# Fitting a nanobody to a Flavonifractor plautii protein

How does a binder cover an oily surface that has charges around its edge? The site on this target, a transposon-transfer assisting family protein from Flavonifractor plautii, combines largely nonpolar helix faces with loops and several acidic residues. Burying the nonpolar side chains can drive binding, but polar groups buried along with them need partners.

Target sequence: MFTVEEQTIINLYRQASSSMTRSELLAELTGALSVIDDLQLRGAVHHIITKLQAMDDQSFFSLRLEDALAPGLEA

Starting nanobody: QVQLQESGGGLVQPGGSLTLSCAASGYTSSIIYMGWFRQAPGKENEGVAAIKTGSGGTTYADSVKGRFTISRDNAKDTVYLRMNSLKPEDTAIYYCASIVYDERVRIYYMYWGQGTQVTVSS

This is the structural model for those sequences.
Amino acid sequence: MFTVEEQTIINLYRQASSSMTRSELLAELTGALSVIDDLQLRGAVHHIITKLQAMDDQSFFSLRLEDALAPGLEA
Amino acid sequence: QVQLQESGGGLVQPGGSLTLSCAASGYTSSIIYMGWFRQAPGKENEGVAAIKTGSGGTTYADSVKGRFTISRDNAKDTVYLRMNSLKPEDTAIYYCASIVYDERVRIYYMYWGQGTQVTVSS
Repeated sequence: MFTVEEQTIINLYRQASSSMTRSELLAELTGALSVIDDLQLRGAVHHIITKLQAMDDQSFFSLRLEDALAPGLEA
Repeated sequence: QVQLQESGGGLVQPGGSLTLSCAASGYTSSIIYMGWFRQAPGKENEGVAAIKTGSGGTTYADSVKGRFTISRDNAKDTVYLRMNSLKPEDTAIYYCASIVYDERVRIYYMYWGQGTQVTVSS
């Protein structure tokens, strides 16, 4: 299961691209991982990548991010 | 590169009110959201409220809607969480968080405060 921080990060990427697939998110995070210097952030991103790799596309499509901060709400 | 300092926690009776503050310093111009999370004893961390620094758009967890209000003072890089009608289940450590977007590496970073205790005692 994704932690609340992980859910928030995934939610932010999904809000930036409303049709983002599991493969597209994996590509984005993998690219970011290669350039992150902060060891704790690299670990957090790596954990998200590992969890995404362990699930199938249907499970990703159905994923609910219930505890995420919802930063894209309109005023 | 963003530092967050919380204040305003304490002990209150059920039905009481508190206002939490969170002051941001450092690279504050890159902050896109500020918000509050909380962790009650024996529970997972959960999002409480957030405010978008640009538009001022807000979001709230269902459990606090109508009772909590988040607001921001843009001139001071400070957010407030006004908590009214407090209940024992609101007892938790409240963490301020900020979200920064680094456009060069296309990653979202979260920075966390150290937390402030809110205890609602019947």

Every structure and outcome here is a computer prediction, and none is measured in an assay. Numbering is sequential along each chain and follows no antibody scheme. Swaps are always in the binder, and each variant is compared with the template, the best design so far.

## A to M at position 50, T to I at position 59

In CDR2, binder A50 touches target L69, and binder T59 touches target A70 and L73. Are these swaps a help, a hindrance, or neither for predicted binding?

A help, and the variant becomes the template. M50 keeps the contact with target L69, while I59 meets target L69 and E74. Binder F37 leaves L69, and binder E46 no longer sits near the like-charged target D67. More nonpolar surface around L69 may explain the gain, though neither swap can be credited alone.

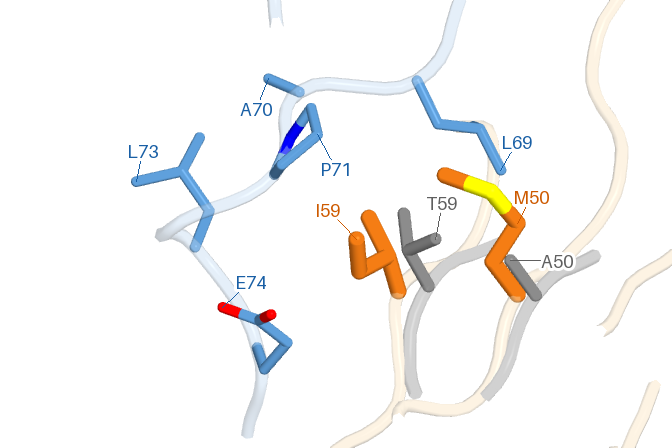
Swaps at positions 50 and 59 beside target L69, A70, L73 and E74, with old side chains gray, new ones orange and target residues blue. Here and below, any dashes link polar atoms that lie close in one sampled model; the text counts only contacts that most of the models share.

## V to A at position 105

Binder V105, in CDR3, rests against target V35. Is predicted binding impaired by the swap?

Yes, severely. The model finds no reliable placement for the variant. Trimming the valine may remove packing that this template depends on.

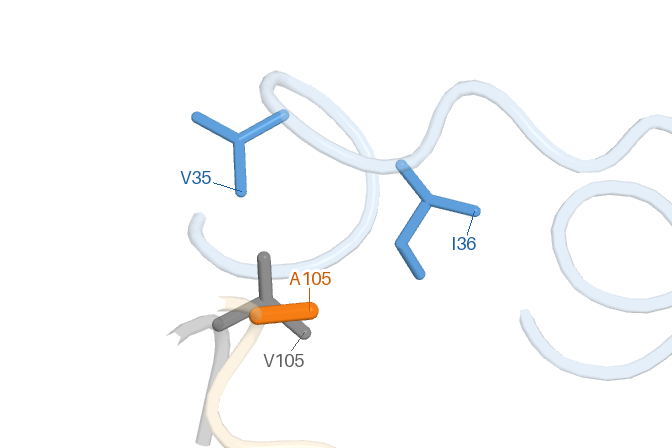
V to A at position 105, overlaid on the template's pose near target V35 and I36.

## Y to V at position 108

Binder Y108, in CDR3, lies against target L12 and Y13. Is predicted binding preserved in this variant?

No, it is greatly reduced, and the pose becomes uncertain. A small, branched valine probably cannot replace the ring's broad contact with the helix.

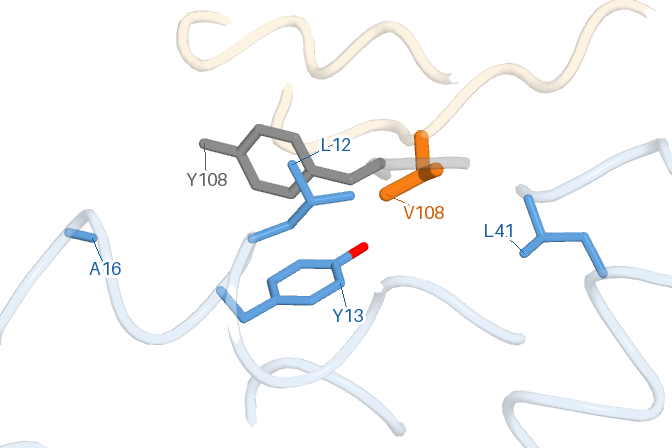
Y to V at position 108, with target L12, Y13, A16 and L41.

## T to P at position 58, I to T at position 99, Y to D at position 109

Binder T58 shares a backbone hydrogen bond with target A75. In CDR3, I99 touches target L12 and Y109 touches target L41. Is the variant expected to hold on as well as before?

No, far less well, with no trustworthy pose. Proline lacks a backbone NH, and the other swaps put polar groups beside leucines. Any of the three could be responsible.

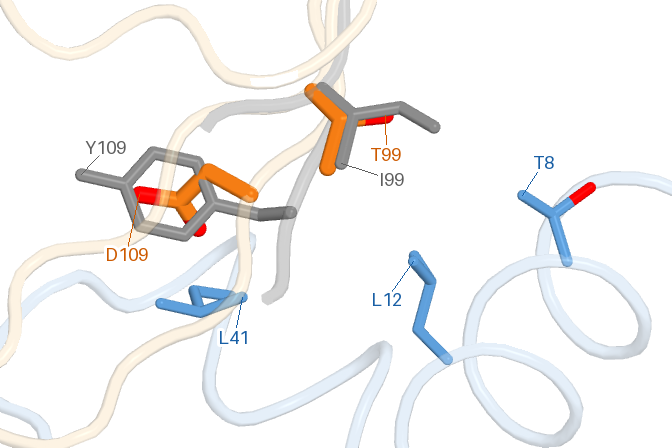
The swaps at positions 99 and 109, overlaid on the template's pose near target T8, L12 and L41.

## I to D at position 107, Y to V at position 108

Binder I107 nestles among target Y13, A32 and V45, and binder Y108 covers target L12 and Y13. Keep or toss, on predicted binding?

Toss; it worsens sharply, and the model cannot settle on a complex. Burying aspartate in a nonpolar pocket should be costly, but valine at 108 is already damaging alone, so the aspartate's share is unknown.

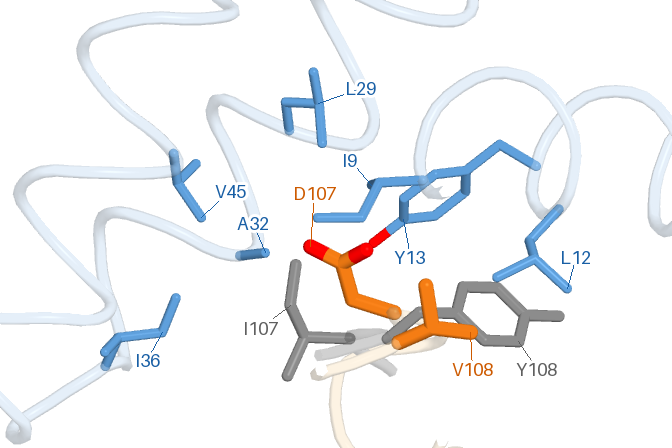
Swaps at positions 107 and 108, overlaid on the template's pose near target L12, Y13, A32 and V45.

## T to V at position 53, I to L at position 107, Y to A at position 109

Binder T53, in CDR2, has no stable target contact. I107 touches target Y13, A32 and V45, and Y109 touches target L41. Do these swaps disrupt the modelled association?

No, they promote it, and this variant is the new template. L107 trades target Y13 for I36 and L41 while keeping A32 and V45. A109 still reaches L41, V53 makes no lasting contact, and binder K52 gains a salt bridge to target E74. Leucine may fit the pocket better, although the three swaps are not separated.

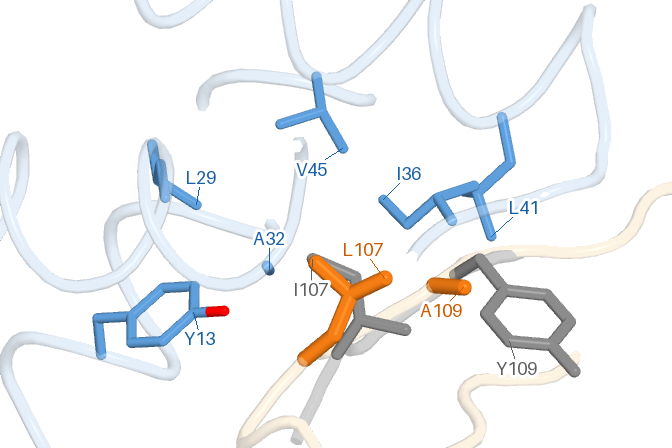
Swaps at positions 107 and 109, with target Y13, A32, I36, L41 and V45.

## G to A at position 57

Binder G57, in CDR2, only grazes target E74 and A75. What is the verdict for predicted binding: help, hindrance, or neither?

A hindrance. A57 now sits against target E74, so an added contact is not necessarily a gain. The contacts do not explain the decline.

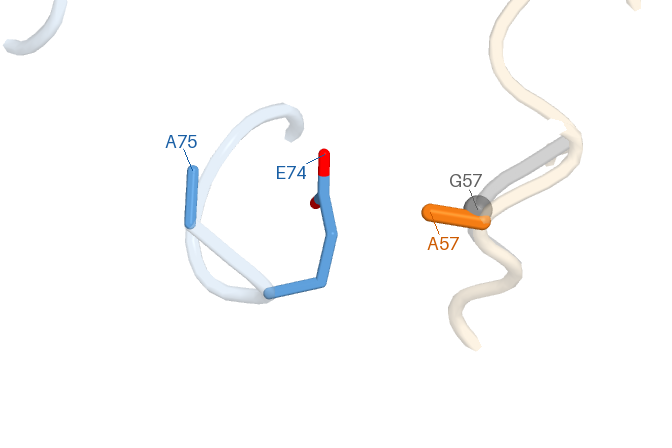
G to A at position 57, beside target E74 and A75.

## Y to P at position 108

In this template, binder Y108 covers target L12 and Y13, and its backbone hydrogen-bonds to Y13. Does proline impair predicted binding?

Yes, badly. P108 touches both residues but loses the hydrogen bond. Binder Y33 also loses its hydrogen bond and packing with target E74, and binder G47 its backbone bond to target D67. Losing the ring and constraining the backbone may both contribute.

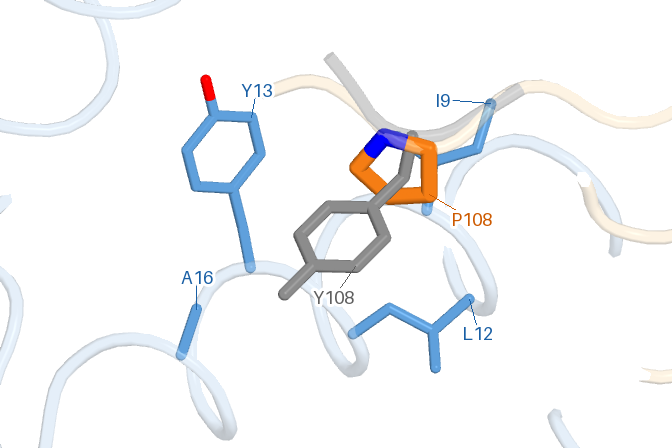
Y to P at position 108, with target I9, L12, Y13 and A16.

## K to Y at position 52, Y to I at position 108

Binder K52 forms a salt bridge with target E74, while Y108 contacts target L12 and Y13. Does the variant preserve predicted binding?

No, it is much reduced. Y52 finds no steady partner, and binder Y33 loses target L12 and E74. I108 keeps the tyrosine's contacts, including the backbone bond, and adds target I9. The lost charge pair, the missing ring, or both could be the cause.

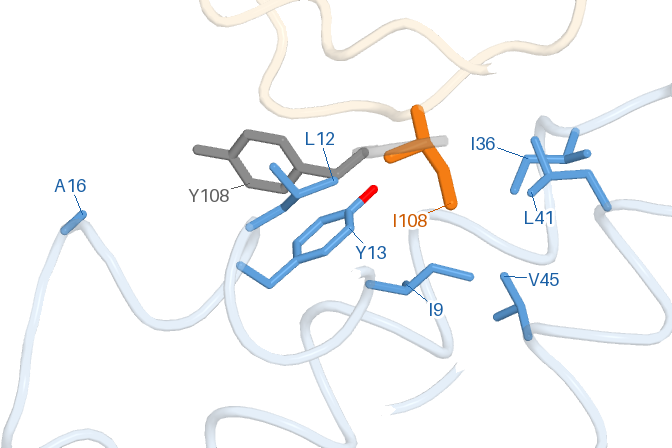
Y to I at position 108, among target residues including I9, L12 and Y13.

## G to A at position 57, I to T at position 59

Binder G57 brushes target E74 and A75, and I59 leans on target L69 and E74. Is this variant predicted to hold the target as well as the template does?

No, it holds on less well. A57 only skims A75, and T59 keeps just L69. Binder Y33 and K52 also lose E74, suggesting a looser grip on the target's C-terminal loop.

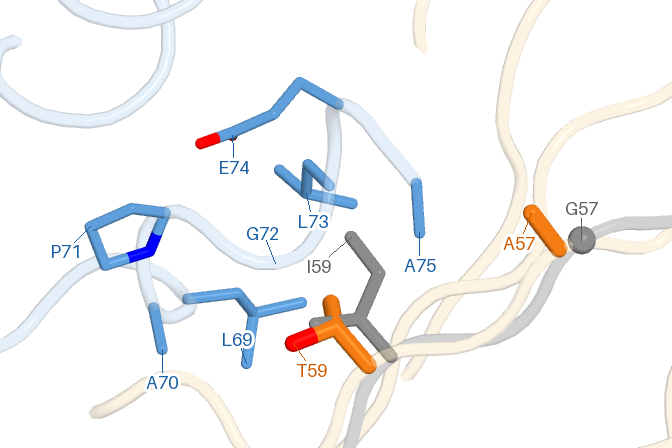
Swaps at positions 57 and 59, beside the target loop from L69 to A75.

## G to Y at position 57, R to H at position 106, Y to K at position 108

Binder G57 lightly touches target E74 and A75. R106 forms a salt bridge with target E28 and a backbone hydrogen bond to target Y13, and Y108 covers target L12 and Y13. Going by predicted binding, keep or toss?

Toss; it falls steeply, and no dependable pose emerges. Histidine is shorter than arginine and mostly uncharged, and lysine brings a charge to a nonpolar patch. The effects of the three swaps cannot be told apart.

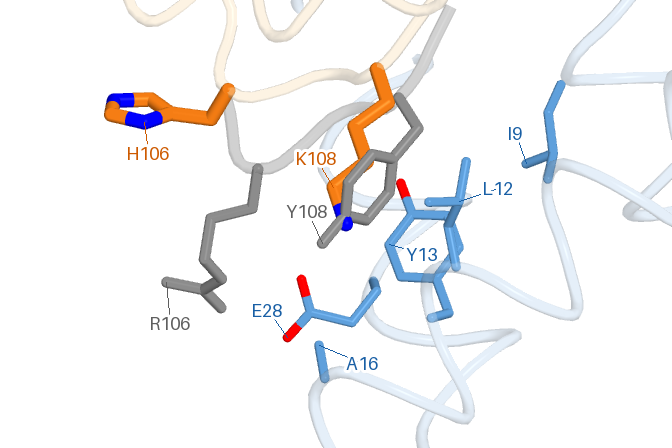
The swaps at positions 106 and 108, overlaid on the template's pose near target L12, Y13 and E28.

## I to T at position 59

Binder I59 contacts target L69 and E74. Does restoring the original threonine, on its own, disrupt predicted association?

Yes, it weakens it. T59 touches target L69 and A70 and hydrogen-bonds to the A70 backbone, but loses E74. Binder Y33 also loses E74, and binder T58 its backbone bond to target A75. Isoleucine's larger nonpolar surface may seat this loop better.

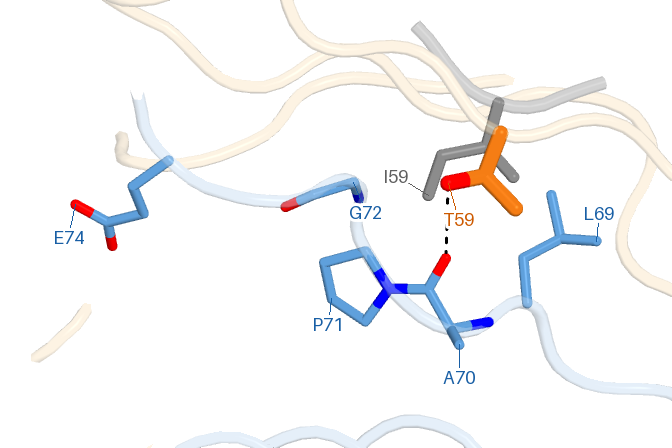
I to T at position 59, with target L69, A70 and E74.

## I to N at position 59

Here asparagine replaces the same isoleucine, which lies against target L69 and E74. Does it help predicted binding, hinder it, or neither?

It hinders. N59 hydrogen-bonds to the backbone of target A70 but gives up both packing contacts, and binder Y33 and T58 again lose their links to the loop. With both polar replacements, a new hydrogen bond seems too little compensation.

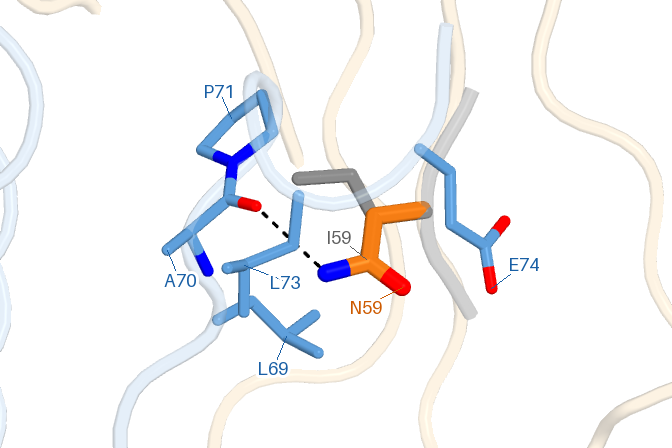
I to N at position 59, with target L69, A70 and E74.

## G to E at position 57

Binder G57 sits at the fringe of target E74 and A75. Is modelled binding impaired by glutamate here?

No, it is about the same, and the template stays. E57 makes no consistent contact, and the pose shifts. Binder Y33 exchanges target P71 and E74 for L69, while binder F37 gains target A70 and M50 gains target L73. These gains may offset the losses, and they show that the position can accept more than glycine.

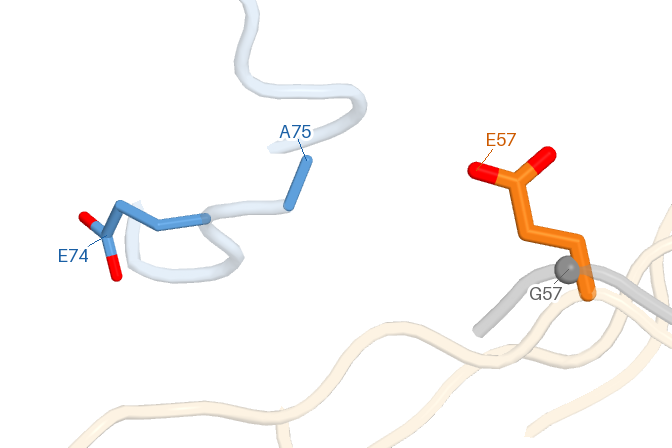
G to E at position 57, with target E74 and A75.

## V to A at position 105, in the current template

Binder V105 still rests on target V35, but the template now carries V53, L107 and A109. Is predicted binding preserved with alanine?

Preserved and improved, so this variant becomes the template. A105 touches target A32 as well as V35, and binder R104 gains packing against V35, although the backbone bonds to target D67 and A75 disappear. The same swap was very damaging earlier. Perhaps the changes at 107 and 109 reseat CDR3 so that a smaller residue lets it approach the helix.

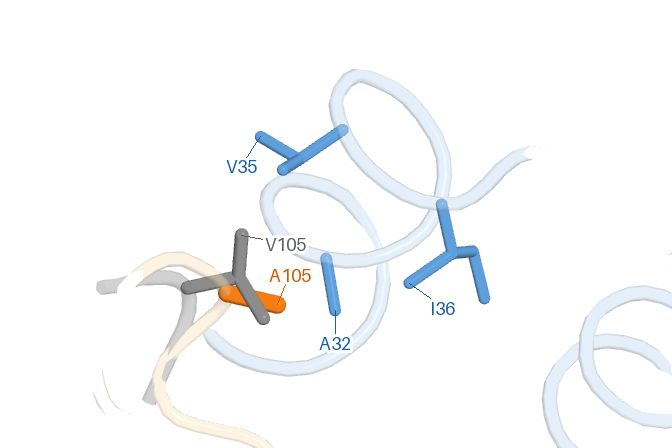
V to A at position 105, with target A32, V35 and I36.

## R to Y at position 104, M to N at position 110

In CDR3, binder R104 lies against target V35 and hydrogen-bonds to its backbone, while M110 touches target E5 and T8. Is the variant expected to hold on as firmly as before?

No, much less firmly, and its placement is unreliable. Tyrosine may not reproduce arginine's hydrogen bond, and asparagine offers less packing surface than methionine. Either could account for the drop.

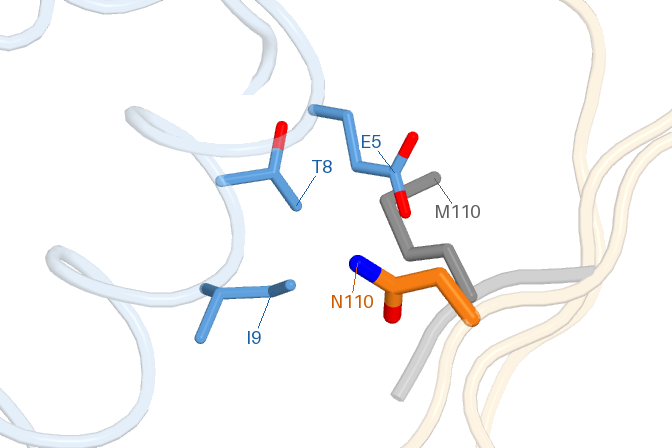
M to N at position 110, overlaid on the template's pose near target E5, T8 and I9.

## Y to V at position 33

Binder Y33, in CDR1, rests on target P71. For predicted binding, is valine one to keep or toss?

Toss; binding is predicted to be far worse. The pose shifts, and V33 meets target T8 instead. Aromatic rings pack well against proline, and that contact may help position the nanobody.

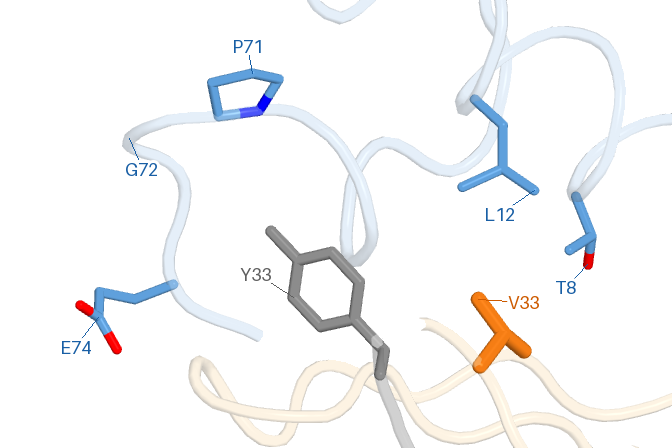
Y to V at position 33, with target T8, L12, P71 and E74.

## What this target wants from a binder

The best design carries M50, V53, I59, A105, L107 and A109. Its predicted binding is far better than that of the starting nanobody, and its interface is modelled with confidence.

Final sequence: QVQLQESGGGLVQPGGSLTLSCAASGYTSSIIYMGWFRQAPGKENEGVAMIKVGSGGTIYADSVKGRFTISRDNAKDTVYLRMNSLKPEDTAIYYCASIVYDERARLYAMYWGQGTQVTVSS

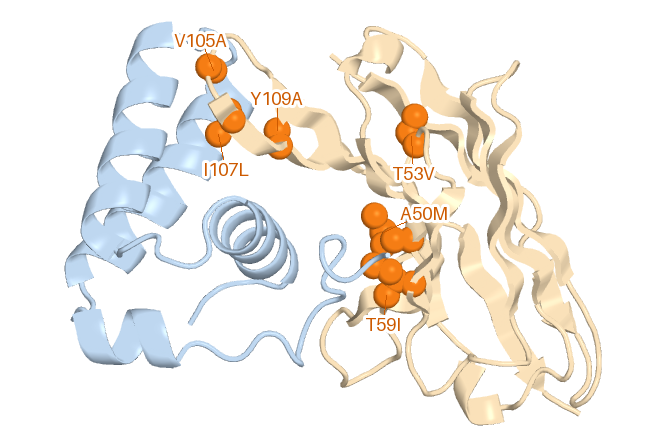
The final complex, with the target pale blue, the binder pale orange and side chains that differ from the start as orange spheres.

The predictions favor a largely nonpolar CDR3 against the target's helices. Binder L107 fills the pocket formed by target A32, I36, L41 and V45, while Y108 covers target L12 and Y13. Every variant that replaces this tyrosine fares far worse. Alanine at 105 is favored only once V53, L107 and A109 are present.

Around this core, binder R104 bonds to the backbone of target V35, R106 pairs with target E28, I99 touches target L12 and P71, and M110 lies on target E5 and T8. These look worth keeping, though they are changed only in combinations. Framework residues F37 and N45 meet target V4, and W112 meets target E5, all untested by swaps.

At the target's C-terminal loop, the predictions favor tyrosine at binder position 33 against P71 and isoleucine at 59 against L69, with M50 alongside. They argue against shrinking either tyrosine, making position 59 polar or putting alanine at 57. More tentatively, they also argue against placing charges on the nonpolar faces of the helices.